# Nanobody variants against a chalcone isomerase domain protein

The target is a chalcone isomerase domain-containing protein from Burkholderiaceae.

Target sequence: MLGFCLYKAELWSPQTPVSADTPFALVLKYERSVSGERMVSTGIDEMQRLAPRPIANDTLNAWREDMQRAFGDVSRGDELCGVYLPGRGARFYTNGTLKADVRDLAFARAFFGIWLDPNTRAPSLRRHLLGESP

Starting nanobody, numbered sequentially along the chain: EVQLVESGGRLVRTGGSLRLSCAASGRTFSIWAMGWFRQAPGKEREVVAAGLLAIGFAWHADFVKGRFTISRDNAKNTVYLQMNSLKPEDTAVYYCAAAAAGRGLTSWAYWGQGTQVTVSS

In silico complex, binder last:
């Protein structure tokens, strides 16, 4: 899921600076094929790694199901868009088509944390997304 | 380079409705978001509504939610702001703005000249 090798990424927001109280969209334009199964499993692993406490199994199962609806296989040139909606959750689009509307704010914060948490595995990408200079 | 032209601003009475238009021309293929901002005298410019063109996603500021609606006509590279239930505090110059792709954080790179909306008591 992470890294400039798989996709080009952009963060859009109507308001800056971006925060947990600001709507934003993460747009990923894939440059390689990736399976939906890999995206889901990698995303779950990263959300668990970044969590301040272990995530309950029932919660992980619900999040996995949400991500399975949101993410199918992608090919080179496909665009994924995840929209964070403060106080509500996340919406996921593939090539402009809505795939999932997840009304779970804890999921939304954990999911976008994959890219935006200070402890992300891709700190260069995080700086790029936030418009910060290296 | 992109040019944005707003139209439709005028005087209306409290409770009235108004539709603003913003037409984009030039190298519009690089535009991926458009929005409406407003600035009242003595106040900072503030975002009213914005949308991502590729996915049809629309966002509205809380102070206009339920009253204002952003929409678009892809065939004409035009966005609209439908303004209902207008109040005197909606009096402002309204600006269309556009964001270009290719940066990590979207910046509003293009702006129209503004159109005046005045809501009378």
């Amino acid at each position: 899921m992470l890294g400039f090798c798989l996709y080009k990424a952009e963060l859009w927001s109507p308001q800056t600076p971006v925060s947990a109280d600001t709507p934003f969209a993460l747009v990923l334009k894939y440059e390689r094929s990736v399976s939906g199964e890999r995206m889901v499993s990698t995303g779950i692993d990263e959300m668990q790694r970044l969590a301040p406490r272990p995530i309950a199994n029932d919660t992980l199962n619900a999040w996995r199901e949400d991500m399975q609806r949101a993410f199918g296989d992608v090919s080179r040139g496909d665009e994924l868009c995840g929209v964070y909606l403060p106080g509500r959750g996340a919406r996921f689009y593939t090539n402009g088509t809505l795939k999932a509307d997840v009304r779970d704010l804890a999921f939304a914060r954990a999911f976008f944390g994959i890219w935006l948490d200070p402890n992300t595995r891709a700190p260069s990408l995080r700086r790029h997304l936030l418009g910060e200079s290296p | 380079e992109v040019q944005l032209v707003e139209s439709g601003g005028r005087l209306v009475r409290t409770g009235g409705s108004l539709r603003l238009s913003c037409a984009a021309s030039g190298r519009t293929f690089s535009i991926w978001a458009m929005g409406w901002f407003r600035q009242a005298p003595g106040k900072e410019r503030e975002v009213v509504a914005a949308g991502l063109l590729a996915i049809g996603f629309a966002w509205h500021a809380d102070f206009v939610k339920g009253r204002f609606t952003i929409s678009r006509d892809n065939a004409k590279n035009t966005v609209y702001l439908q303004m209902n239930s207008l109040k005197p505090e909606d009096t402002a110059v309204y600006y269309c703005a556009a964001a270009a792709a290719g940066r990590g954080l979207t910046s509003w790179a293009y702006w129209g000249q503004g159109t005046q909306v005045t809501v009378s008591s």

Nothing here is measured in a lab: every structure and every effect is a computer prediction.

## CDR3 and CDR1 along the target's E10–W12 strand

The binder's G104, in CDR3, makes a backbone-to-backbone hydrogen bond with target L11. Does G104D make the nanobody a weaker predicted binder? Yes, weaker, so the starting design remains the parent. The variant cannot be placed reliably on the target, though one guess is that this spot needs glycine's small size or flexibility.

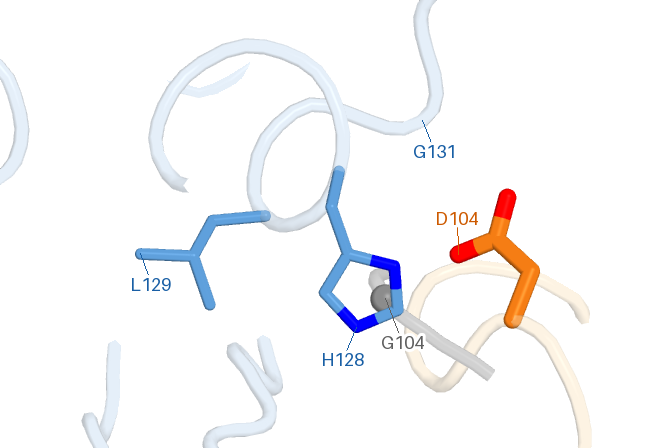
G104D laid onto the parent's pose near target H128, L129 and G131, with the old side chain gray, the new one orange and target residues blue. The close-ups each come from a single predicted structure, whose polar contacts are dashed; the text follows the consensus of the predictions, so the two can differ.

In CDR1, W32 lies against target E10, W12 and V27. If we introduce W32K, does predicted binding go down? No, it goes up, and this variant becomes the parent. The lysine finds no lasting partner, and binder G102 loses its backbone hydrogen bond to target E10, so the contacts don't explain the gain.

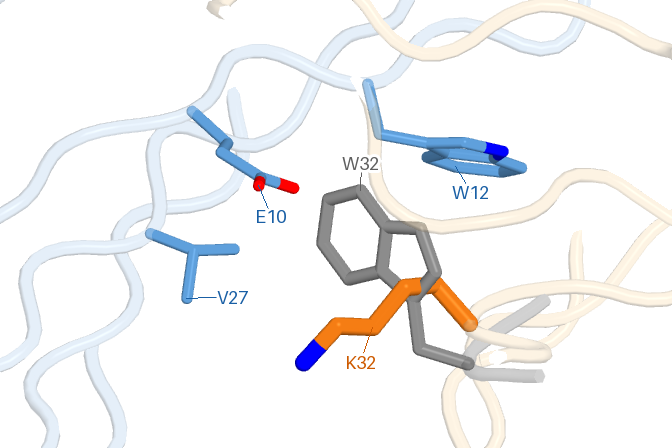
W32K beside target E10, W12 and V27.

Binder G102 now only grazes target E10. Suppose we make G102H: is binding predicted to drop? No, it stays level, and the parent is unchanged. The histidine just reaches target G131, while binder K32 gains a salt bridge with target E10 to no evident benefit.

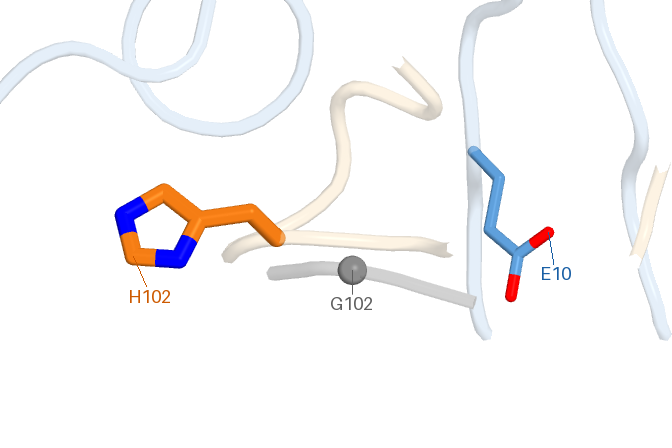
G102H near target E10.

Binder W108 rests on target P14 and hydrogen-bonds to its backbone. Is W108Y positive, negative or null for predicted affinity? Positive, most likely, and it joins W32K in the parent. The tyrosine hydrogen-bonds to target W12, and binder K32 forms a salt bridge with target E79. These polar links may help in this setting, but other contacts shift too, including the loss of binder G104's bond to target L11.

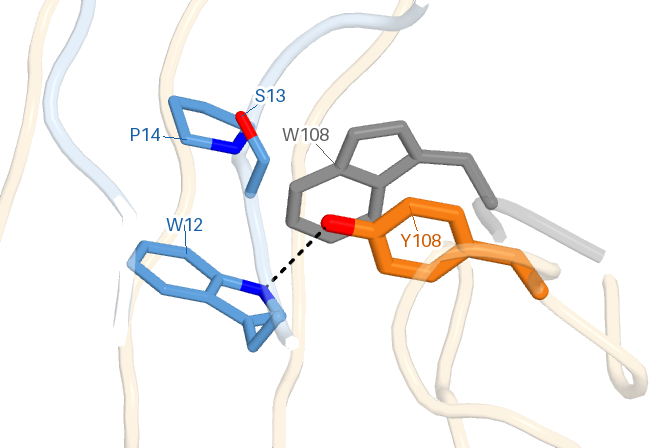
W108Y with target W12, S13 and P14.

## CDR2 on the target's strands

The binder's A54 skims target G96. Does A54S weaken predicted binding? No, it is essentially unchanged, and the parent keeps alanine. Serine brushes target E79 and G96, apparently without a firm partner for its hydroxyl.

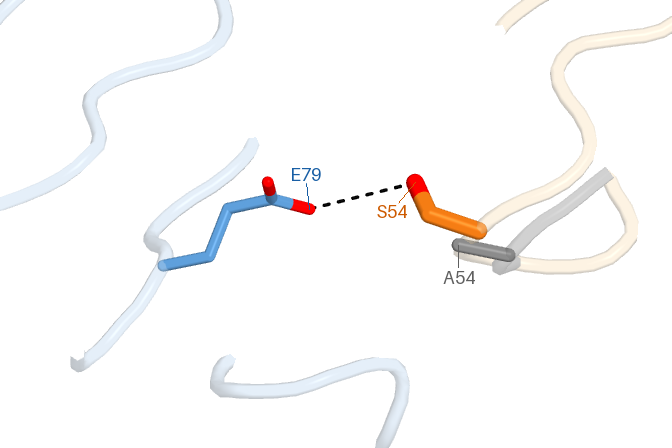
A54S near target E79.

Binder F57 sits among target W12, P23, V83 and L85. If we introduce F57E, does computed binding go down? Yes, it drops sharply, and the mutation is discarded. The nanobody shifts, and the glutamate touches target V83, forms a salt bridge with R91 and hydrogen-bonds to Y93. Those links seem a poor exchange for an aromatic ring covering a hydrophobic patch.

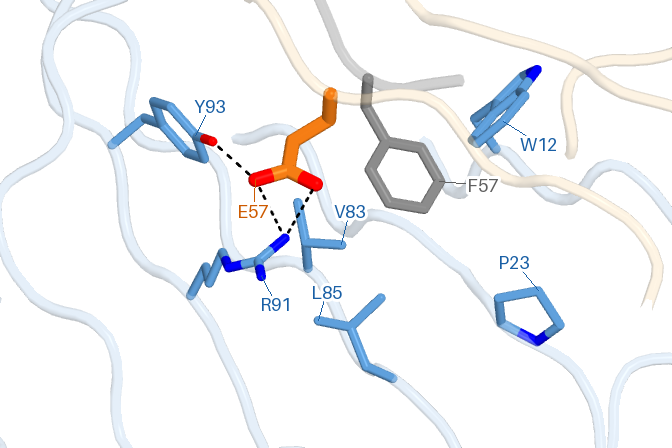
F57E among target W12, P23, V83, L85, R91 and Y93.

## CDR3 opposite target L11

Binder T106 makes only glancing contact with target L11, W12, S13 and T16. Assume we make T106F: is binding predicted to drop? No, it stays level, so threonine remains. The ring lies on target E10 and W12, and the backbone bonds to L11. Losses elsewhere may offset this, as binder K32 gives up its salt bridge and binder L105 leaves target E10 and W12.

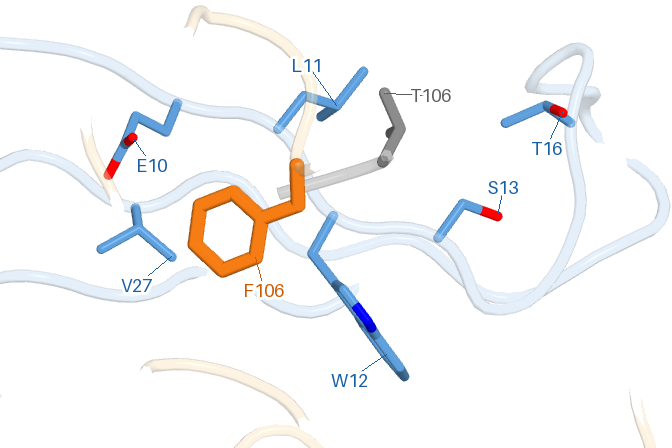
T106F with target E10, L11, W12 and V27.

How does T106A, which shrinks the same lightly engaged threonine, rate for predicted affinity? Null, most likely, and the parent stands. Alanine also makes the backbone bond to target L11, which suggests that this bond needs no particular side chain.

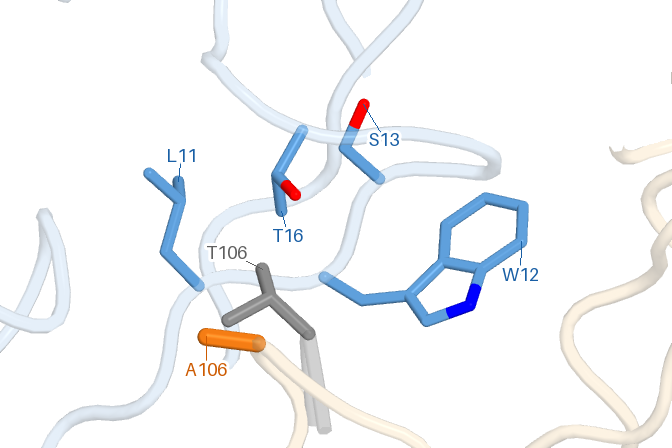
T106A beside target L11, W12, S13 and T16.

## CDR2 and CDR3 around target W12

In CDR2, I55 presses against target C81 and Y93. Does I55T make a weaker predicted binder? No, binding is about the same, and isoleucine stays. Threonine keeps both contacts, perhaps because it branches at the same carbon as isoleucine.

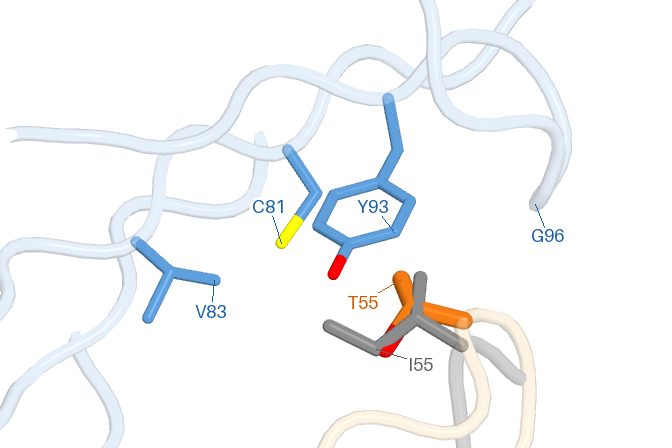
I55T with target C81, V83, Y93 and G96.

In the parent, A54 skims target G96, T106 grazes the stretch around target L11, and Y108 hydrogen-bonds to target W12. If we introduce A54S, T106Y and Y108W together, does predicted binding go down? No, it goes up. The new parent differs from the start by W32K, A54S and T106Y.

Binder Y106 covers target E10 and W12, hydrogen-bonds to E10 and pairs its backbone with L11. The restored W108 leans on target W12, S54 stays peripheral, and binder G104 regains its bond to target L11. A better grip on this strand is a plausible reason, though this variant alone cannot divide the credit.

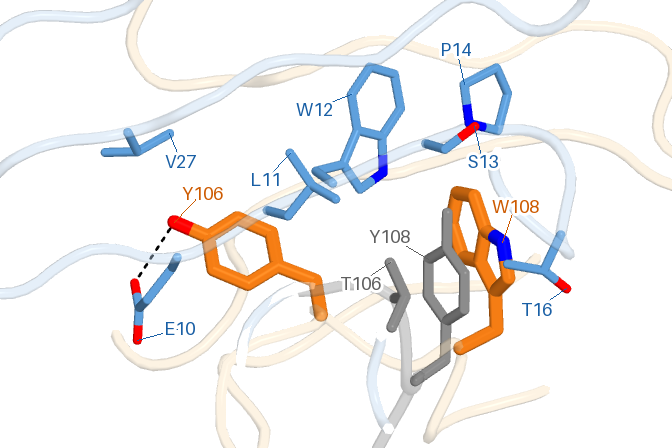
T106Y and Y108W with target E10, L11, W12 and P14.

With binder W108 now lying on target W12, suppose we make W108Y again. Is binding predicted to drop? No, it stays level, and the parent keeps tryptophan. Tyrosine recovers its hydrogen bond to target W12, so its earlier advantage seems to depend on context. Since either ring serves here and A54S alone is neutral, T106Y is the likeliest source of the triple mutation's gain.

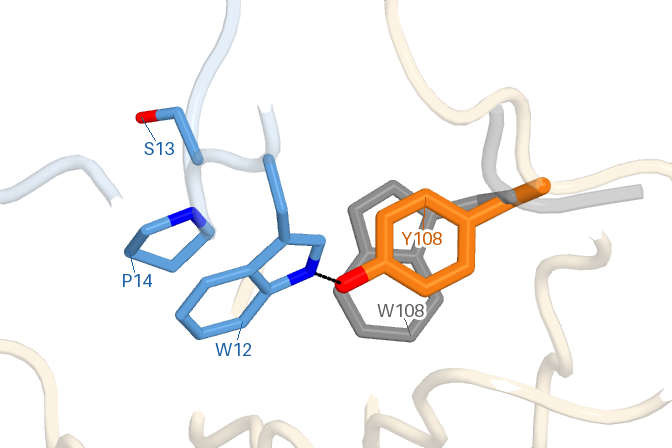
W108Y beside target W12, S13 and P14.

## The hydrophobic side chains of CDR2

Binder W59 spans target P14, Q15 and P23. Is W59I positive, negative or null for predicted affinity? Negative, most likely, so it is left behind. Isoleucine reaches target W12 and both prolines but loses Q15. Prolines often stack well on aromatic rings, and a smaller, branched side chain probably cannot supply that flat surface.

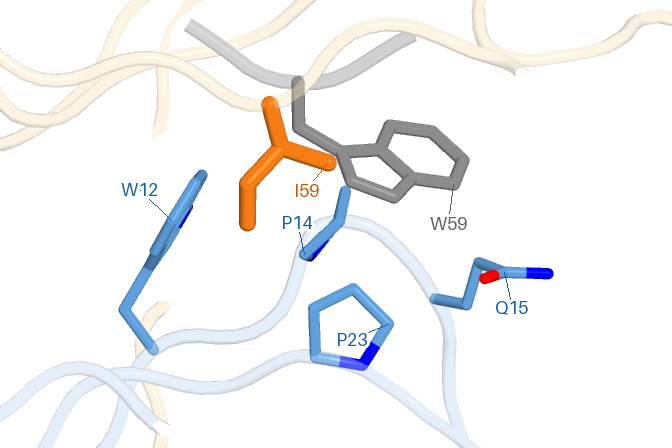
W59I among target W12, P14, Q15 and P23.

Binder I55 still rests on target C81 and Y93. Does I55L weaken predicted binding? Yes, and the parent keeps isoleucine. Leucine touches the same two residues, while binder L105 slips off target G131. The contacts say little, but threonine's tolerance in an earlier parent hints that branching next to the backbone matters more here than hydrophobicity.

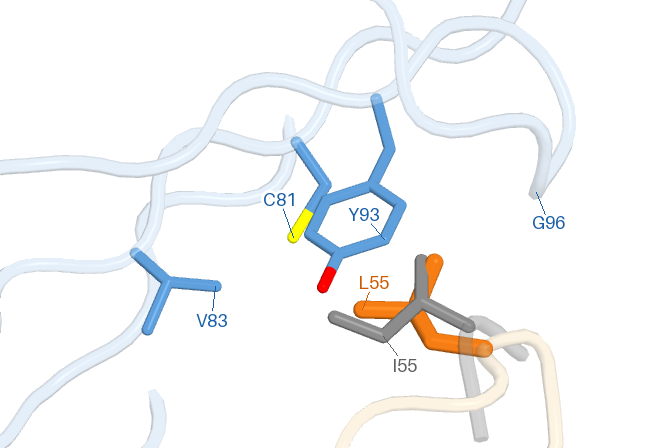
I55L with target C81, V83, Y93 and G96.

In this parent, F57 covers target W12, V83 and L85. If we introduce F57M, does computed binding go down? Yes, it drops, and phenylalanine stays. Methionine holds on to target W12 and V83 but not L85. Being hydrophobic is apparently not enough, and the patch seems to favor a broad, rigid ring.

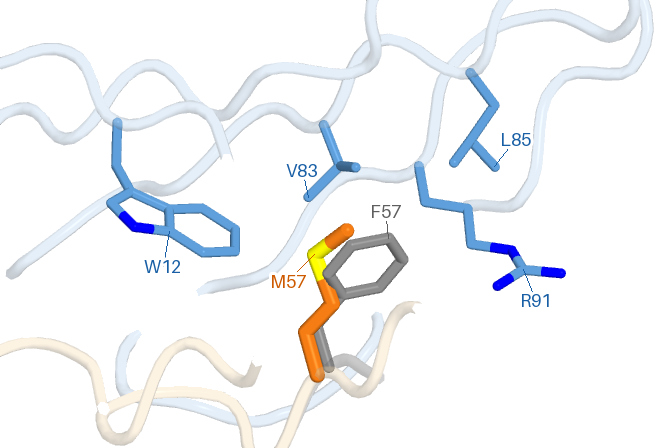
F57M beside target W12, V83, L85 and R91.

## CDR3 between target L11 and G131

Binder L105 nestles against target L11, L130 and G131. Assume we make L105I: is binding predicted to drop? No, it holds level, and the parent is unchanged. Isoleucine retains only target L11, and binder Y106 loses its hydrogen bond to target E10. The lost contacts therefore look dispensable, a warning against crediting Y106's hydrogen bond too heavily.

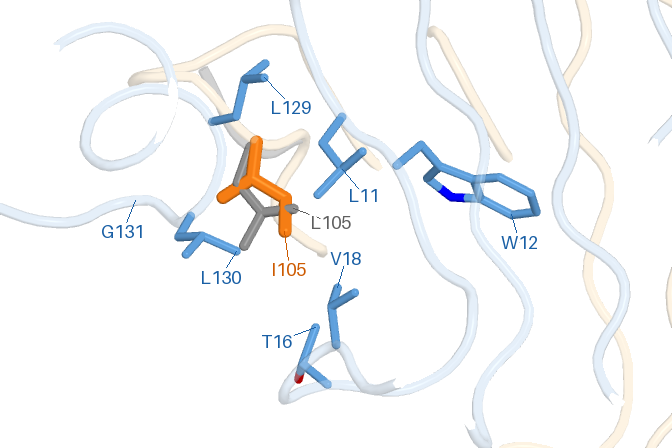
L105I with target L11, W12, L130 and G131.

Binder G104 bonds to target L11, Y106 engages target E10, L11 and W12, and W108 lies on target W12. How does the combination of G104L, Y106A and W108Y rate for predicted affinity? Strongly negative, most likely, and none of it is kept. Leucine meets target G131 in place of the backbone bond, while A106 and Y108 make only faint contact. Losing both backbone bonds to target L11 along with the ring at 106 may loosen CDR3, but no single mutation can be blamed.

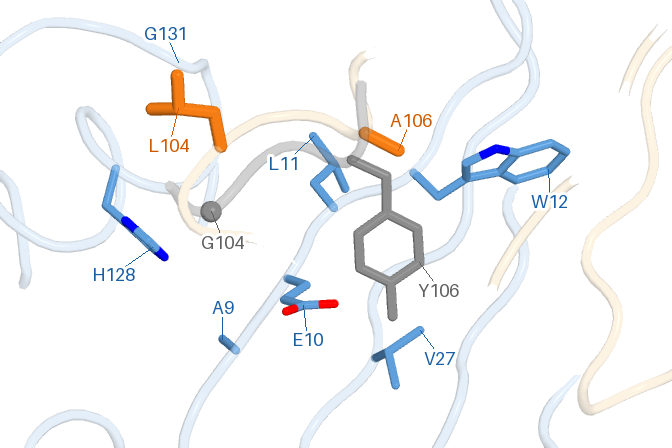
G104L and Y106A near target E10, L11, W12, H128 and G131.

## Across CDR2 and CDR3

Binder I55 touches target C81 and Y93, A58 has no stable partner, and Y106 lies along target E10 to W12. Do I55V, A58P and Y106F together make a weaker predicted binder? Yes, weaker, so the parent stands. V55 keeps its contacts, P58 grazes target R91, and F106 keeps everything except the hydrogen bond to target E10. Meanwhile binder F57 loses target L85, and binder W59 loses target Q15. The proline between them may distort CDR2, though its effect is not isolated.

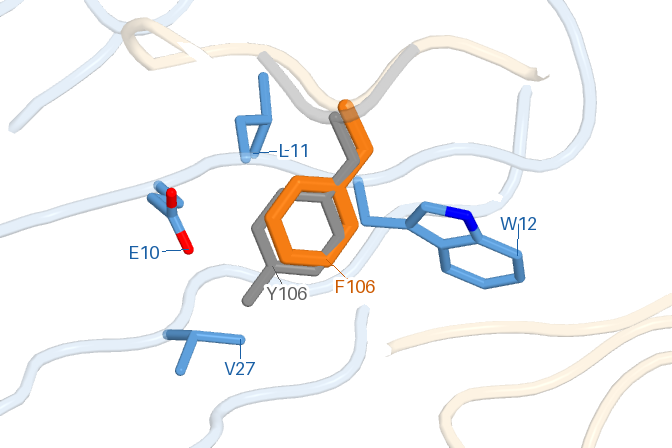
Y106F with target E10, L11, W12 and V27.

## The whole interface

The best design carries W32K, A54S and T106Y, and is predicted to bind far better than the start, with a confidently modelled interface.

Its sequence: EVQLVESGGRLVRTGGSLRLSCAASGRTFSIKAMGWFRQAPGKEREVVAAGLLSIGFAWHADFVKGRFTISRDNAKNTVYLQMNSLKPEDTAVYYCAAAAAGRGLYSWAYWGQGTQVTVSS

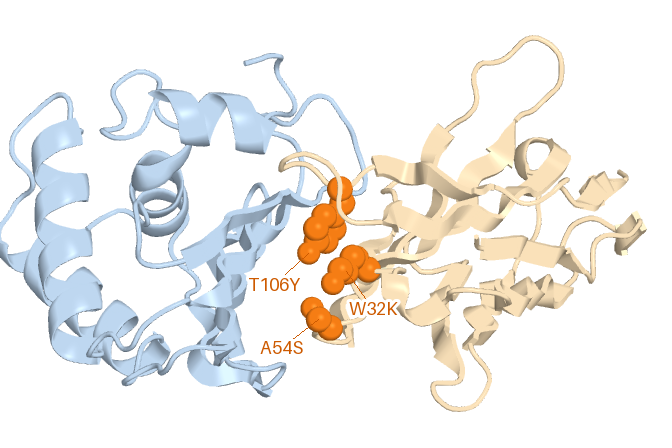
The final complex, with the target pale blue, the binder pale orange and side chains that differ from the start as orange spheres.

The predictions favor a binder that surrounds target W12, here with A33, A50, L52, F57, Y106 and W108. In CDR2 they favor aromatic rings: F57 on the hydrophobic patch of target W12, V83 and L85, and W59 against target P14 and P23. Binder position 55 appears to prefer a side chain branched next to the backbone.

In CDR3 they favor backbone pairing with target L11, with glycine at 104 and tyrosine at 106. Position 108 accepts tryptophan or tyrosine, and 105 accepts leucine or isoleucine. In CDR1, lysine is preferred to tryptophan at 32, for no clear structural reason.

The changes they disfavor are glutamate or methionine at binder position 57, isoleucine at 59, leucine at 55 and aspartate at 104. Leucine at 104 and proline at 58 also deserve caution, although each appears only alongside other mutations.